Student: The target is a PIN domain-containing protein from Ignavibacteriota.

Target sequence: MNQKTIPRFLIETDVLADHLITDSKTESYLIKLMKSGICFTSVLNASELFLLTDSQLELQRVNDVLYSIKVLGIHARYSLSVPKYKNRFNNLRDTLFYILADLNKLTIVSLKPDRFNNINVNSYHPEFIISQVF

Starting nanobody sequence: QVQLVESGGGLVQAGGSLRLSCGASGTISDLFGIGWYRQASGKQRELVASIANDGRLRYADSVKGRFTISRDNAKNTVYLQMNSLKPEDTAVYYCKALELTETYAGSYWGQGTQVTVSS

Folding the sequences together gives this model.
């Protein structure tokens, strides 16, 4: 049994966007994940979420989501880890997102988790996590 | 990249019905979500109904039970069936699509179609 370890999740943009399109009276995946552990995302994901919005109301909803979780920056030193993952991912964005998870010891949570699965970082669909905790 | 064109708006008496269509230039089954928003004169745009890529539906409380969103992937079209219309439903109705891939995040709006419900 483990002790005092609280799960630490790195939330992909698709899970954040899912929250924004989930009925306000329905508990979204994000809300259930926040009950299960500490939720992080990155400045990459926050930026992508803002690119999905065009109105003041939508901007406010994005700000509310980002205030409720921990948004991590991309540290300048992360570029030093890029060669370690050369050819592992199809694009730099996914490479940096994975490096952030690896170096911060976070579990990736995505609606399409398979592209991040590796021996160093776990990546799961929200339903898998929720079924383990509830 | 994705162009959206709304149609089906018009003038209708209270209690009547309209069906809005949103045709897309891209493949709608590849979009993260697509939905209908409306903007009444002097007000902010508000969500009316949406359908996510996985088929989950969302409705504003004010339209639940009266409006139905659906999509036809073969025709690359999303519909909003509006029944039991009220004067409060008068607005410009916009189709909005969300695209979210590994390399792109963005939204697209149509030009809107006017719906006017007379009492």
């Amino acid at each position: 049994m483990n002790q005092k370890t609280i799960p630490r999740f790195l939330i992909e943009t698709d899970v954040l966007a899912d929250h924004l399109i989930t009925d306000s009276k329905t508990e979204s995946y994000l809300i259930k994940l926040m009950k299960s552990g500490i939720c992080f995302t990155s400045v990459l994901n926050a930026s992508e979420l803002f690119l999905l919005t065009d109105s003041q109301l939508e901007l406010q909803r994005v700000n509310d989501v980002l205030y409720s979780i921990k948004v991590l920056g991309i540290h300048a030193r992360y570029s030093l880890s890029v060669p370690k993952y050369k050819n592992r991912f199809n694009n730099l964005r996914d490479t940096l997102f994975y490096i952030l998870a690896d170096l911060n010891k976070l579990t990736i949570v995505s609606l399409k988790p398979d592209r991040f699965n590796n021996i160093n970082v776990n990546s799961y669909h929200p339903e898998f996590i929720i079924s383990q905790v509830f | 990249q994705v162009q959206l064109v709304e149609s089906g708006g018009g003038l209708v008496q209270a209690g009547g019905s309209l069906r809005l269509s949103c045709g897309a230039s891209g493949t709608i089954s590849d979009l993260f979500g697509i939905g209908w928003y409306r903007q009444a004169s002097g007000k902010q745009r508000e969500l009316v109904a949406s359908i996510a890529n996985d088929g989950r539906l969302r409705y504003a409380d004010s339209v639940k039970g009266r409006f139905t969103i659906s999509r036809d992937n073969a025709k690359n079209t999303v519909y909003l069936q509006m029944n039991s219309l009220k004067p409060e439903d008068t607005a410009v109705y916009y189709c909005k699509a969300l695209e979210l891939t590994e390399t792109y995040a963005g939204s697209y709006w149509g030009q809107g179609t006017q719906v006017t419900v007379s009492s």

All structures and binding effects discussed here are inferred by computation, not observed in experiments.

In the first round, numbering sequentially along each chain, which binds more tightly, the nanobody's K96D variant or the starting sequence?

Tutor: The starting sequence is predicted to. K96, in the binder's CDR3, forms a salt bridge with target E58 and a hydrogen bond to the backbone of target L52. With aspartate, no reliable binding pose emerges, plausibly because a negative charge now faces E58.

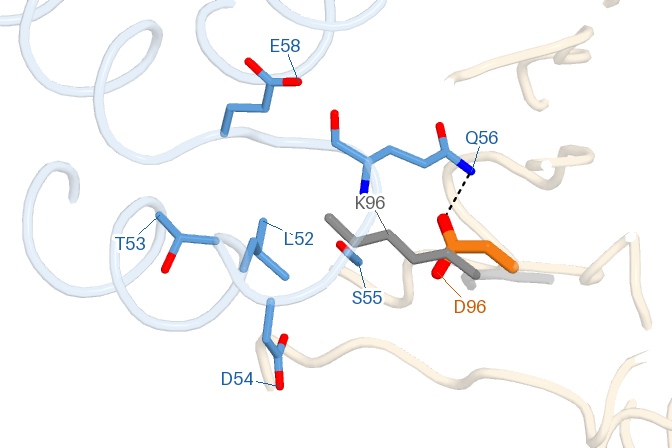
K96D near target L52, D54 and E58, with the old side chain in gray, the new one in orange and target residues in blue. The close-ups each come from a single predicted structure, whose polar contacts are dashed; the text goes by what most predictions agree on, which may be fewer bonds.

Student: Would T103S count as an affinity-maturing substitution?

Tutor: No, predicted affinity stays flat. This CDR3 threonine rests against target N91, while serine, a methyl group smaller, makes no lasting contact. That contact seems to contribute little.

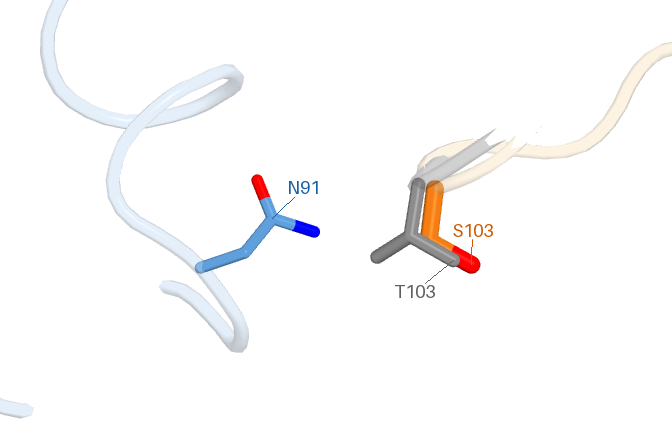
T103S beside target N91.

Student: How would K96R change the binder's engagement with the target?

Tutor: It strengthens predicted engagement, so this variant becomes the parent sequence. Arginine keeps lysine's links to target E58 and the L52 backbone. Binder A105 gains packing against target L52, though binder Y37 loses its hydrogen bond to E58. Arginine's broad, positively charged tip may bridge the carboxylate and backbone more comfortably, but the contacts alone don't settle the reason.

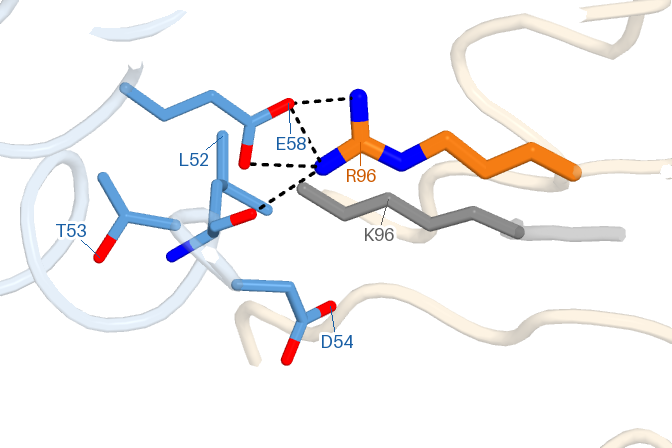
K96R with target L52, T53, D54 and E58.

Student: Compare Y59N with the parent sequence. Which binds more tightly?

Tutor: Neither; they look equivalent in the predictions. Tyrosine and asparagine at this CDR2 position both only graze target D23, so the ring probably has little to offer there.

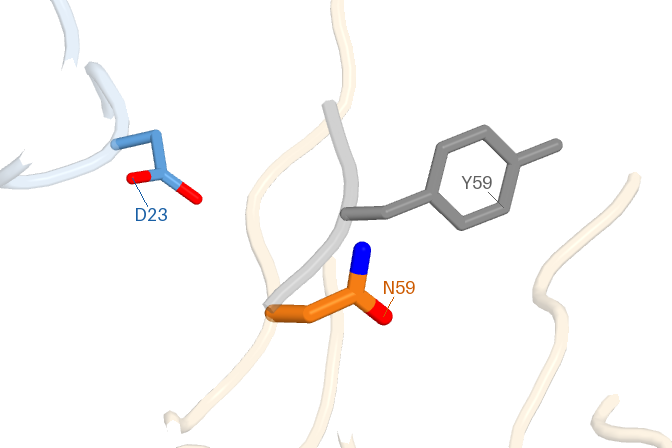
Y59N near target D23.

Student: Does R58K mature affinity?

Tutor: No, computed affinity is about the same. In the parent sequence, this CDR2 arginine pairs with target D18 and lies against I21 and T22. Lysine gives up the salt bridge and lies against target T22 and D23, near the like-charged R61. Meanwhile binder E102 shifts from target R115 to N91. This particular salt bridge appears dispensable.

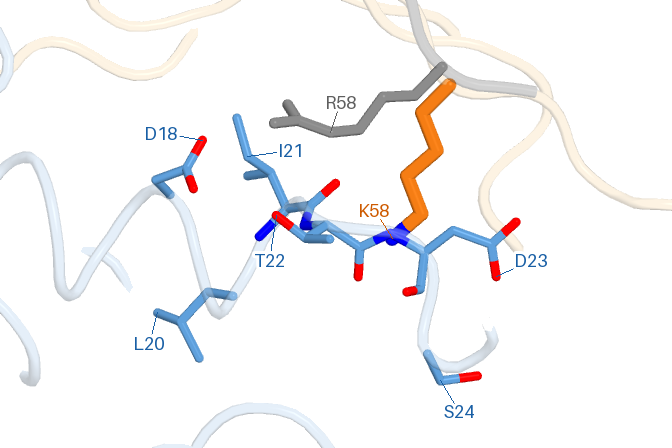
R58K with target D18, I21, T22 and D23.

Student: What does L100D do to engagement?

Tutor: It weakens predicted engagement sharply. The CDR3 leucine packs against target T13 and D14, and the aspartate variant has no dependable pose. Losing a nonpolar side chain and placing an acid beside D14 are both likely costs.

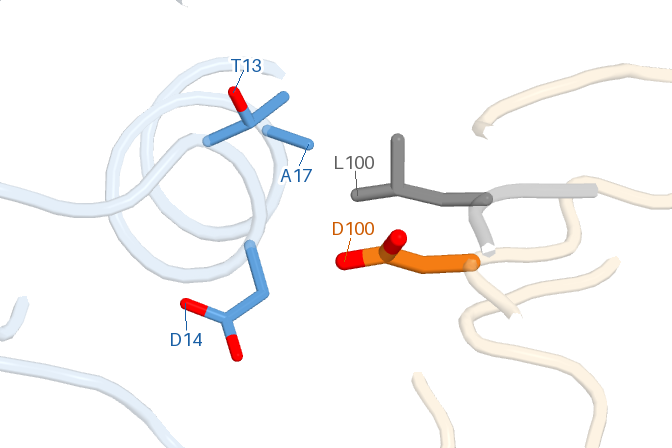
L100D with target T13, D14 and A17.

Student: With R96 now in place, which binds more tightly, a T103S variant or the parent sequence?

Tutor: Again they are predicted to be equivalent. Threonine only brushes target N91 here, and serine has no persistent contact. Neighboring binder E102 moves to N91, losing its salt bridge with target R115 but also its unfavorable proximity to D94. This part of CDR3 seems able to rearrange cheaply.

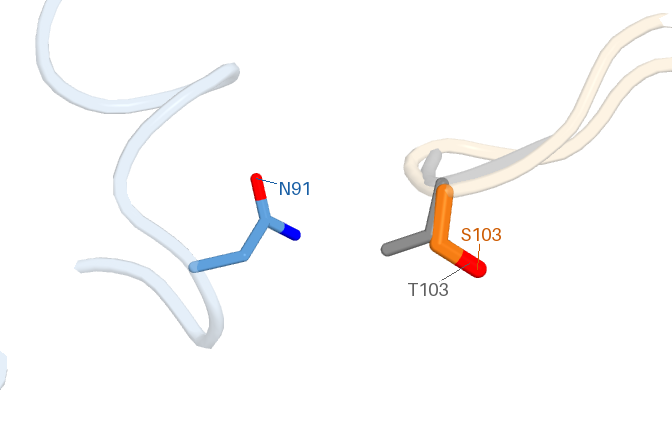
T103S and target N91.

Student: Is L100K an affinity-maturing substitution?

Tutor: No, it erodes predicted affinity, though less than aspartate does. Lysine leaves target T13 and D14 for a salt bridge with E48, which also puts it near the target's positive R93. Binder F32 gains contact with target T13 but loses D18. The new charge pair apparently cannot repay the loss of leucine's packing.

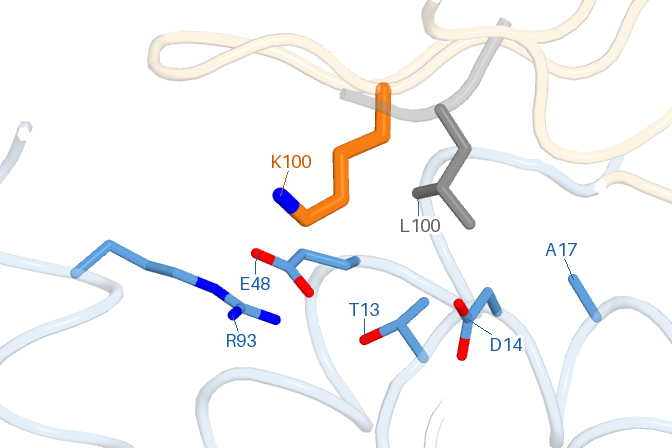
L100K with target T13, D14, E48 and R93.

Student: How would A105L affect engagement in the next round?

Tutor: The model has it much weaker. This CDR3 alanine nestles against target E48, L51 and L52, and with leucine the complex cannot be placed with confidence. Those nonpolar neighbors might seem to invite a bigger hydrophobic group, but there is probably no room for one.

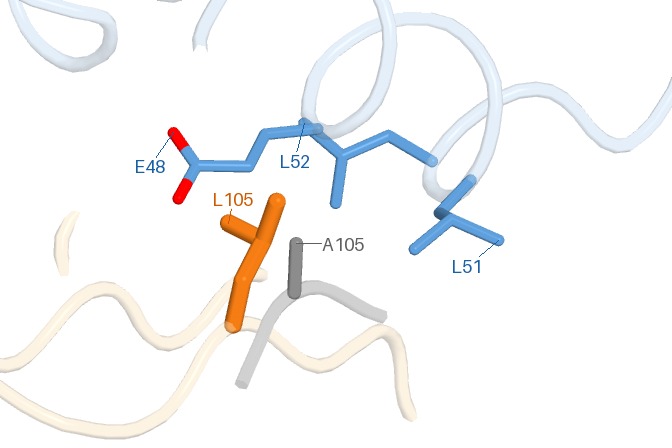
A105L with target E48, L51 and L52.

Student: Between R56H and the parent sequence, which is the tighter binder?

Tutor: Neither, as modelled. The CDR2 arginine forms a salt bridge with target D18 and packs against Y29. Histidine hydrogen-bonds to D18 instead, keeps Y29 and adds target L111. Elsewhere, binder L47 and S50 gain contacts around target I21, while binder D61 loses its salt bridge with target K25. A hydrogen bond to D18 may serve about as well as a charge pair.

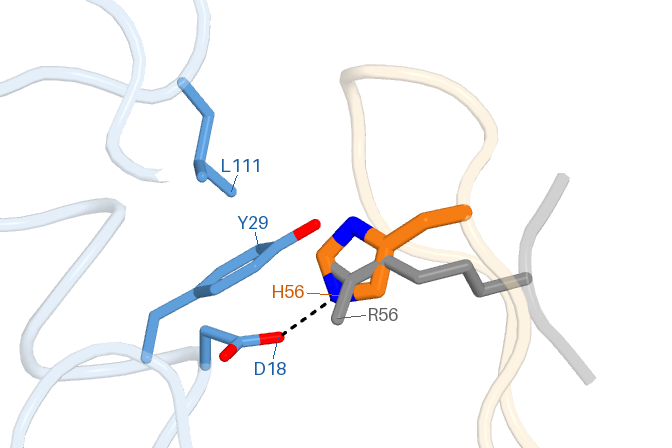
R56H with target D18, Y29 and L111.

Student: Would R56F mature affinity?

Tutor: No, affinity is expected to fall. Phenylalanine loses target D18 and only skims Y29, and new contacts elsewhere, such as binder N53 against target K112, don't compensate. Arginine and histidine can both donate a hydrogen bond to D18 and phenylalanine cannot, which suggests that this position needs a polar donor.

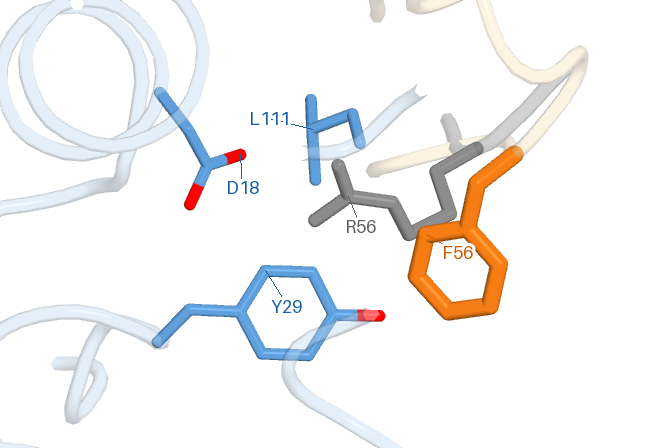
R56F with target D18, Y29 and L111.

Student: How does L100N change engagement?

Tutor: It greatly weakens predicted engagement. Leucine's packing against target T13 and D14 gives way to a complex with no trustworthy pose. Asparagine is neutral and similar in size, so charge alone cannot explain the losses at this position. All three polar replacements point to a need for hydrophobic packing.

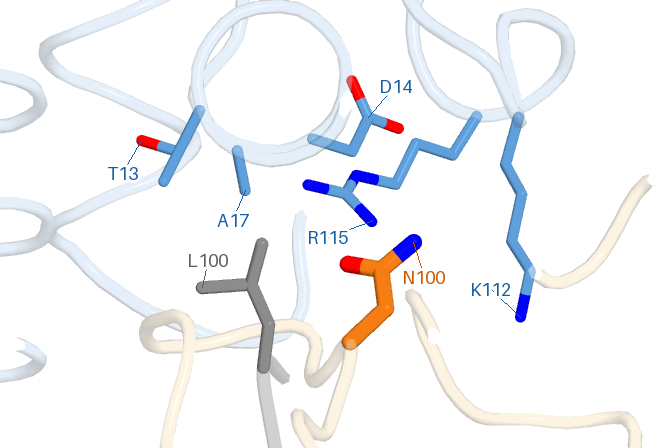
L100N with target T13, D14 and A17.

Student: Which binds more tightly, R96H or the parent sequence?

Tutor: The parent sequence, by a wide predicted margin. Arginine reaches target E58 and the L52 backbone, whereas histidine yields no settled pose. It is shorter and mostly uncharged at neutral pH. Together with the lysine and aspartate results, this suggests the site needs both reach and positive charge.

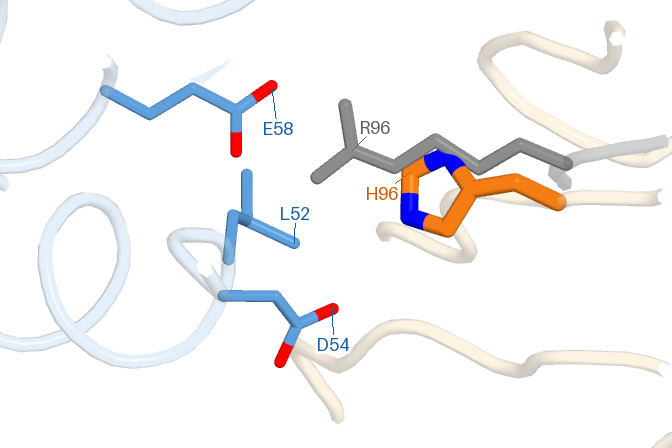
R96H with target L52, D54 and E58.

Student: Would S107Q be considered affinity-maturing?

Tutor: Yes, predicted affinity improves, and S107Q joins K96R in the parent sequence. The CDR3 serine hydrogen-bonds to target D54, while the longer glutamine reaches the backbone of target L51 and T53. Binder Y37 regains its bond to target E58, binder R45 pairs with target D54 and binder R56 bonds to target T22, though binder A105 loses target L52. The amide may anchor the loop better, with the surrounding shifts possibly helping.

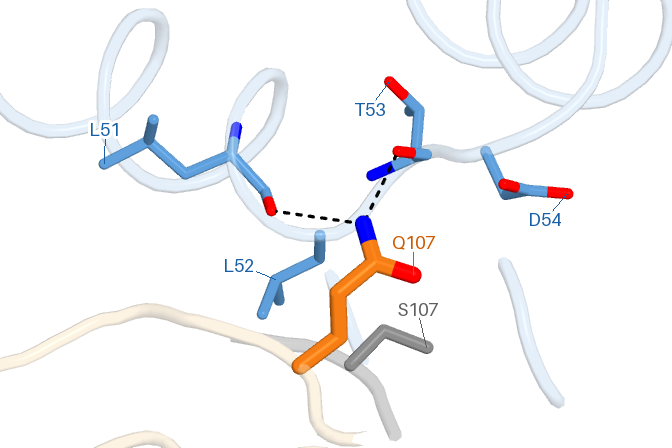
S107Q with target L51, L52, T53 and D54.

Student: What would E102Y do to engagement?

Tutor: It weakens it in the predictions. The CDR3 glutamate lightly touches target N91, R93, D94 and R115, and tyrosine packs against R115. Closer packing doesn't explain a loss, but an acid may simply suit the two nearby arginines better.

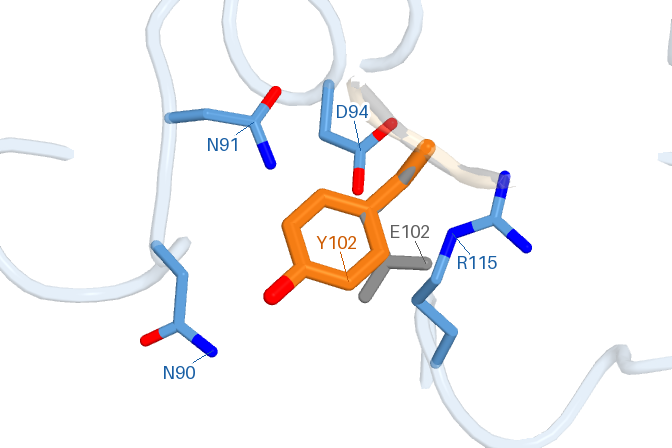
E102Y with target N91, D94 and R115.

Student: Compare F32Y with the parent sequence. Which holds the target more tightly?

Tutor: The parent sequence is predicted to, by far. This CDR1 phenylalanine lies against target D14, A17, D18 and I21, and no convincing pose is found with tyrosine. The only addition is a hydroxyl, so the ring probably sits too snugly to accept an extra polar group.

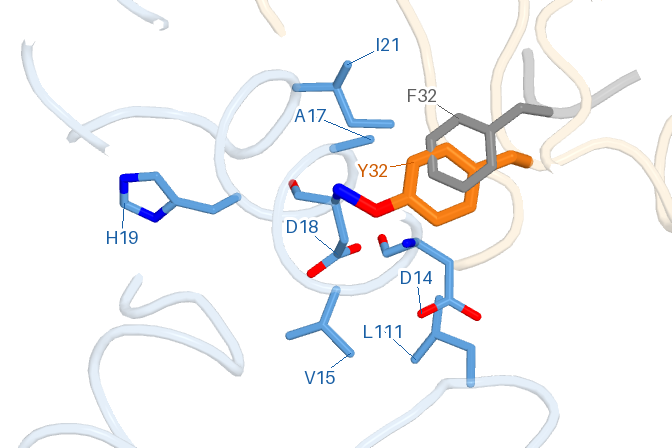
F32Y with target D14, A17, D18 and I21.

Student: Does G33W mature affinity?

Tutor: Yes, computed affinity rises, and G33W is carried into the parent sequence. Glycine at this CDR1 position makes no stable contact, whereas tryptophan packs against target I21. Binder R58 loses its hydrogen bond to the target L20 backbone, but covering more of the nonpolar isoleucine likely outweighs that.

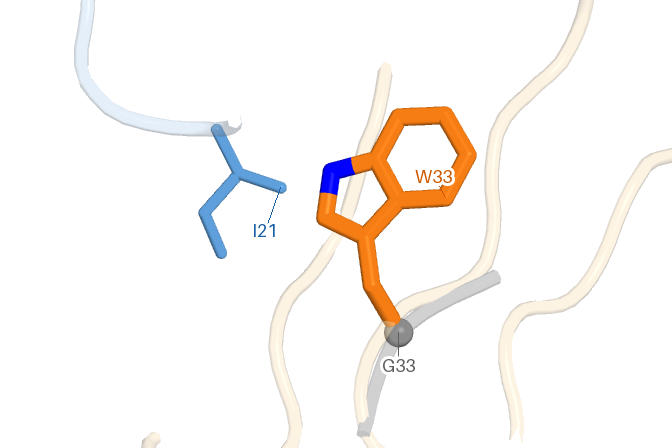
G33W beside target I21.

Student: How would I34V change engagement?

Tutor: It leaves predicted engagement essentially unchanged, so the parent sequence stands. Neither residue at this CDR1 position holds a contact with the target, and trimming a methyl group appears to be tolerated.

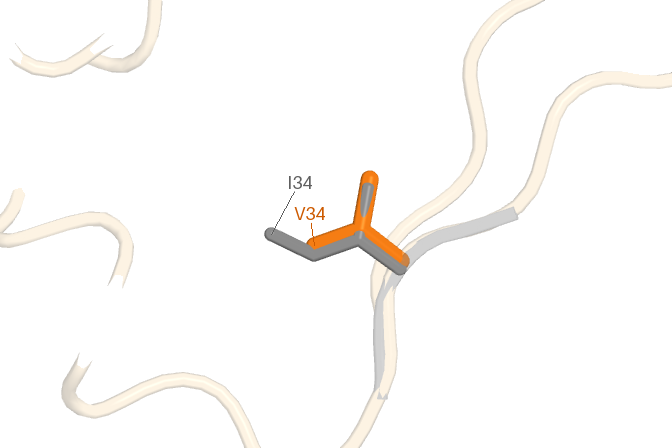
I34V, with no target residue close enough to be drawn.

Student: Which design is best overall?

Tutor: The one carrying G33W/K96R/S107Q. It is predicted to bind far better than the starting nanobody, and its interface is modelled with confidence.

Its sequence is: QVQLVESGGGLVQAGGSLRLSCGASGTISDLFWIGWYRQASGKQRELVASIANDGRLRYADSVKGRFTISRDNAKNTVYLQMNSLKPEDTAVYYCRALELTETYAGQYWGQGTQVTVSS

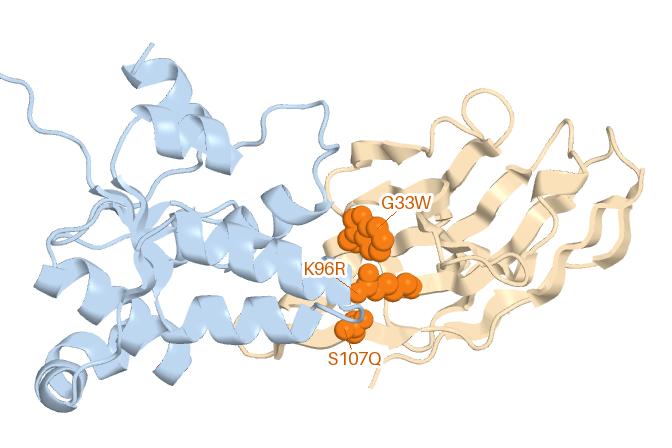
The final complex, with the target in pale blue, the binder in pale orange and the side chains of G33W/K96R/S107Q as orange spheres.

Student: So what does this target want from a binder?

Tutor: The predictions favor nonpolar packing along the target's T13 to I21 stretch, supplied by binder F32, W33 and L100. Beside them, binder position 56 does best with a donor for target D18, either arginine or histidine.

Around target L51 to E58, they favor a long positive side chain at binder 96, preferably arginine, a small one at 105, and glutamine at 107 to reach the target's backbone. Binder W109 also bonds to target D54, though it is never varied. Binder positions 34, 58, 59 and 103 tolerate the substitutions tried.

The predictions argue against polar or charged residues at binder 100, a hydroxyl on the ring at 32, added bulk at 105, aspartate or histidine at 96, phenylalanine at 56 and tyrosine at 102.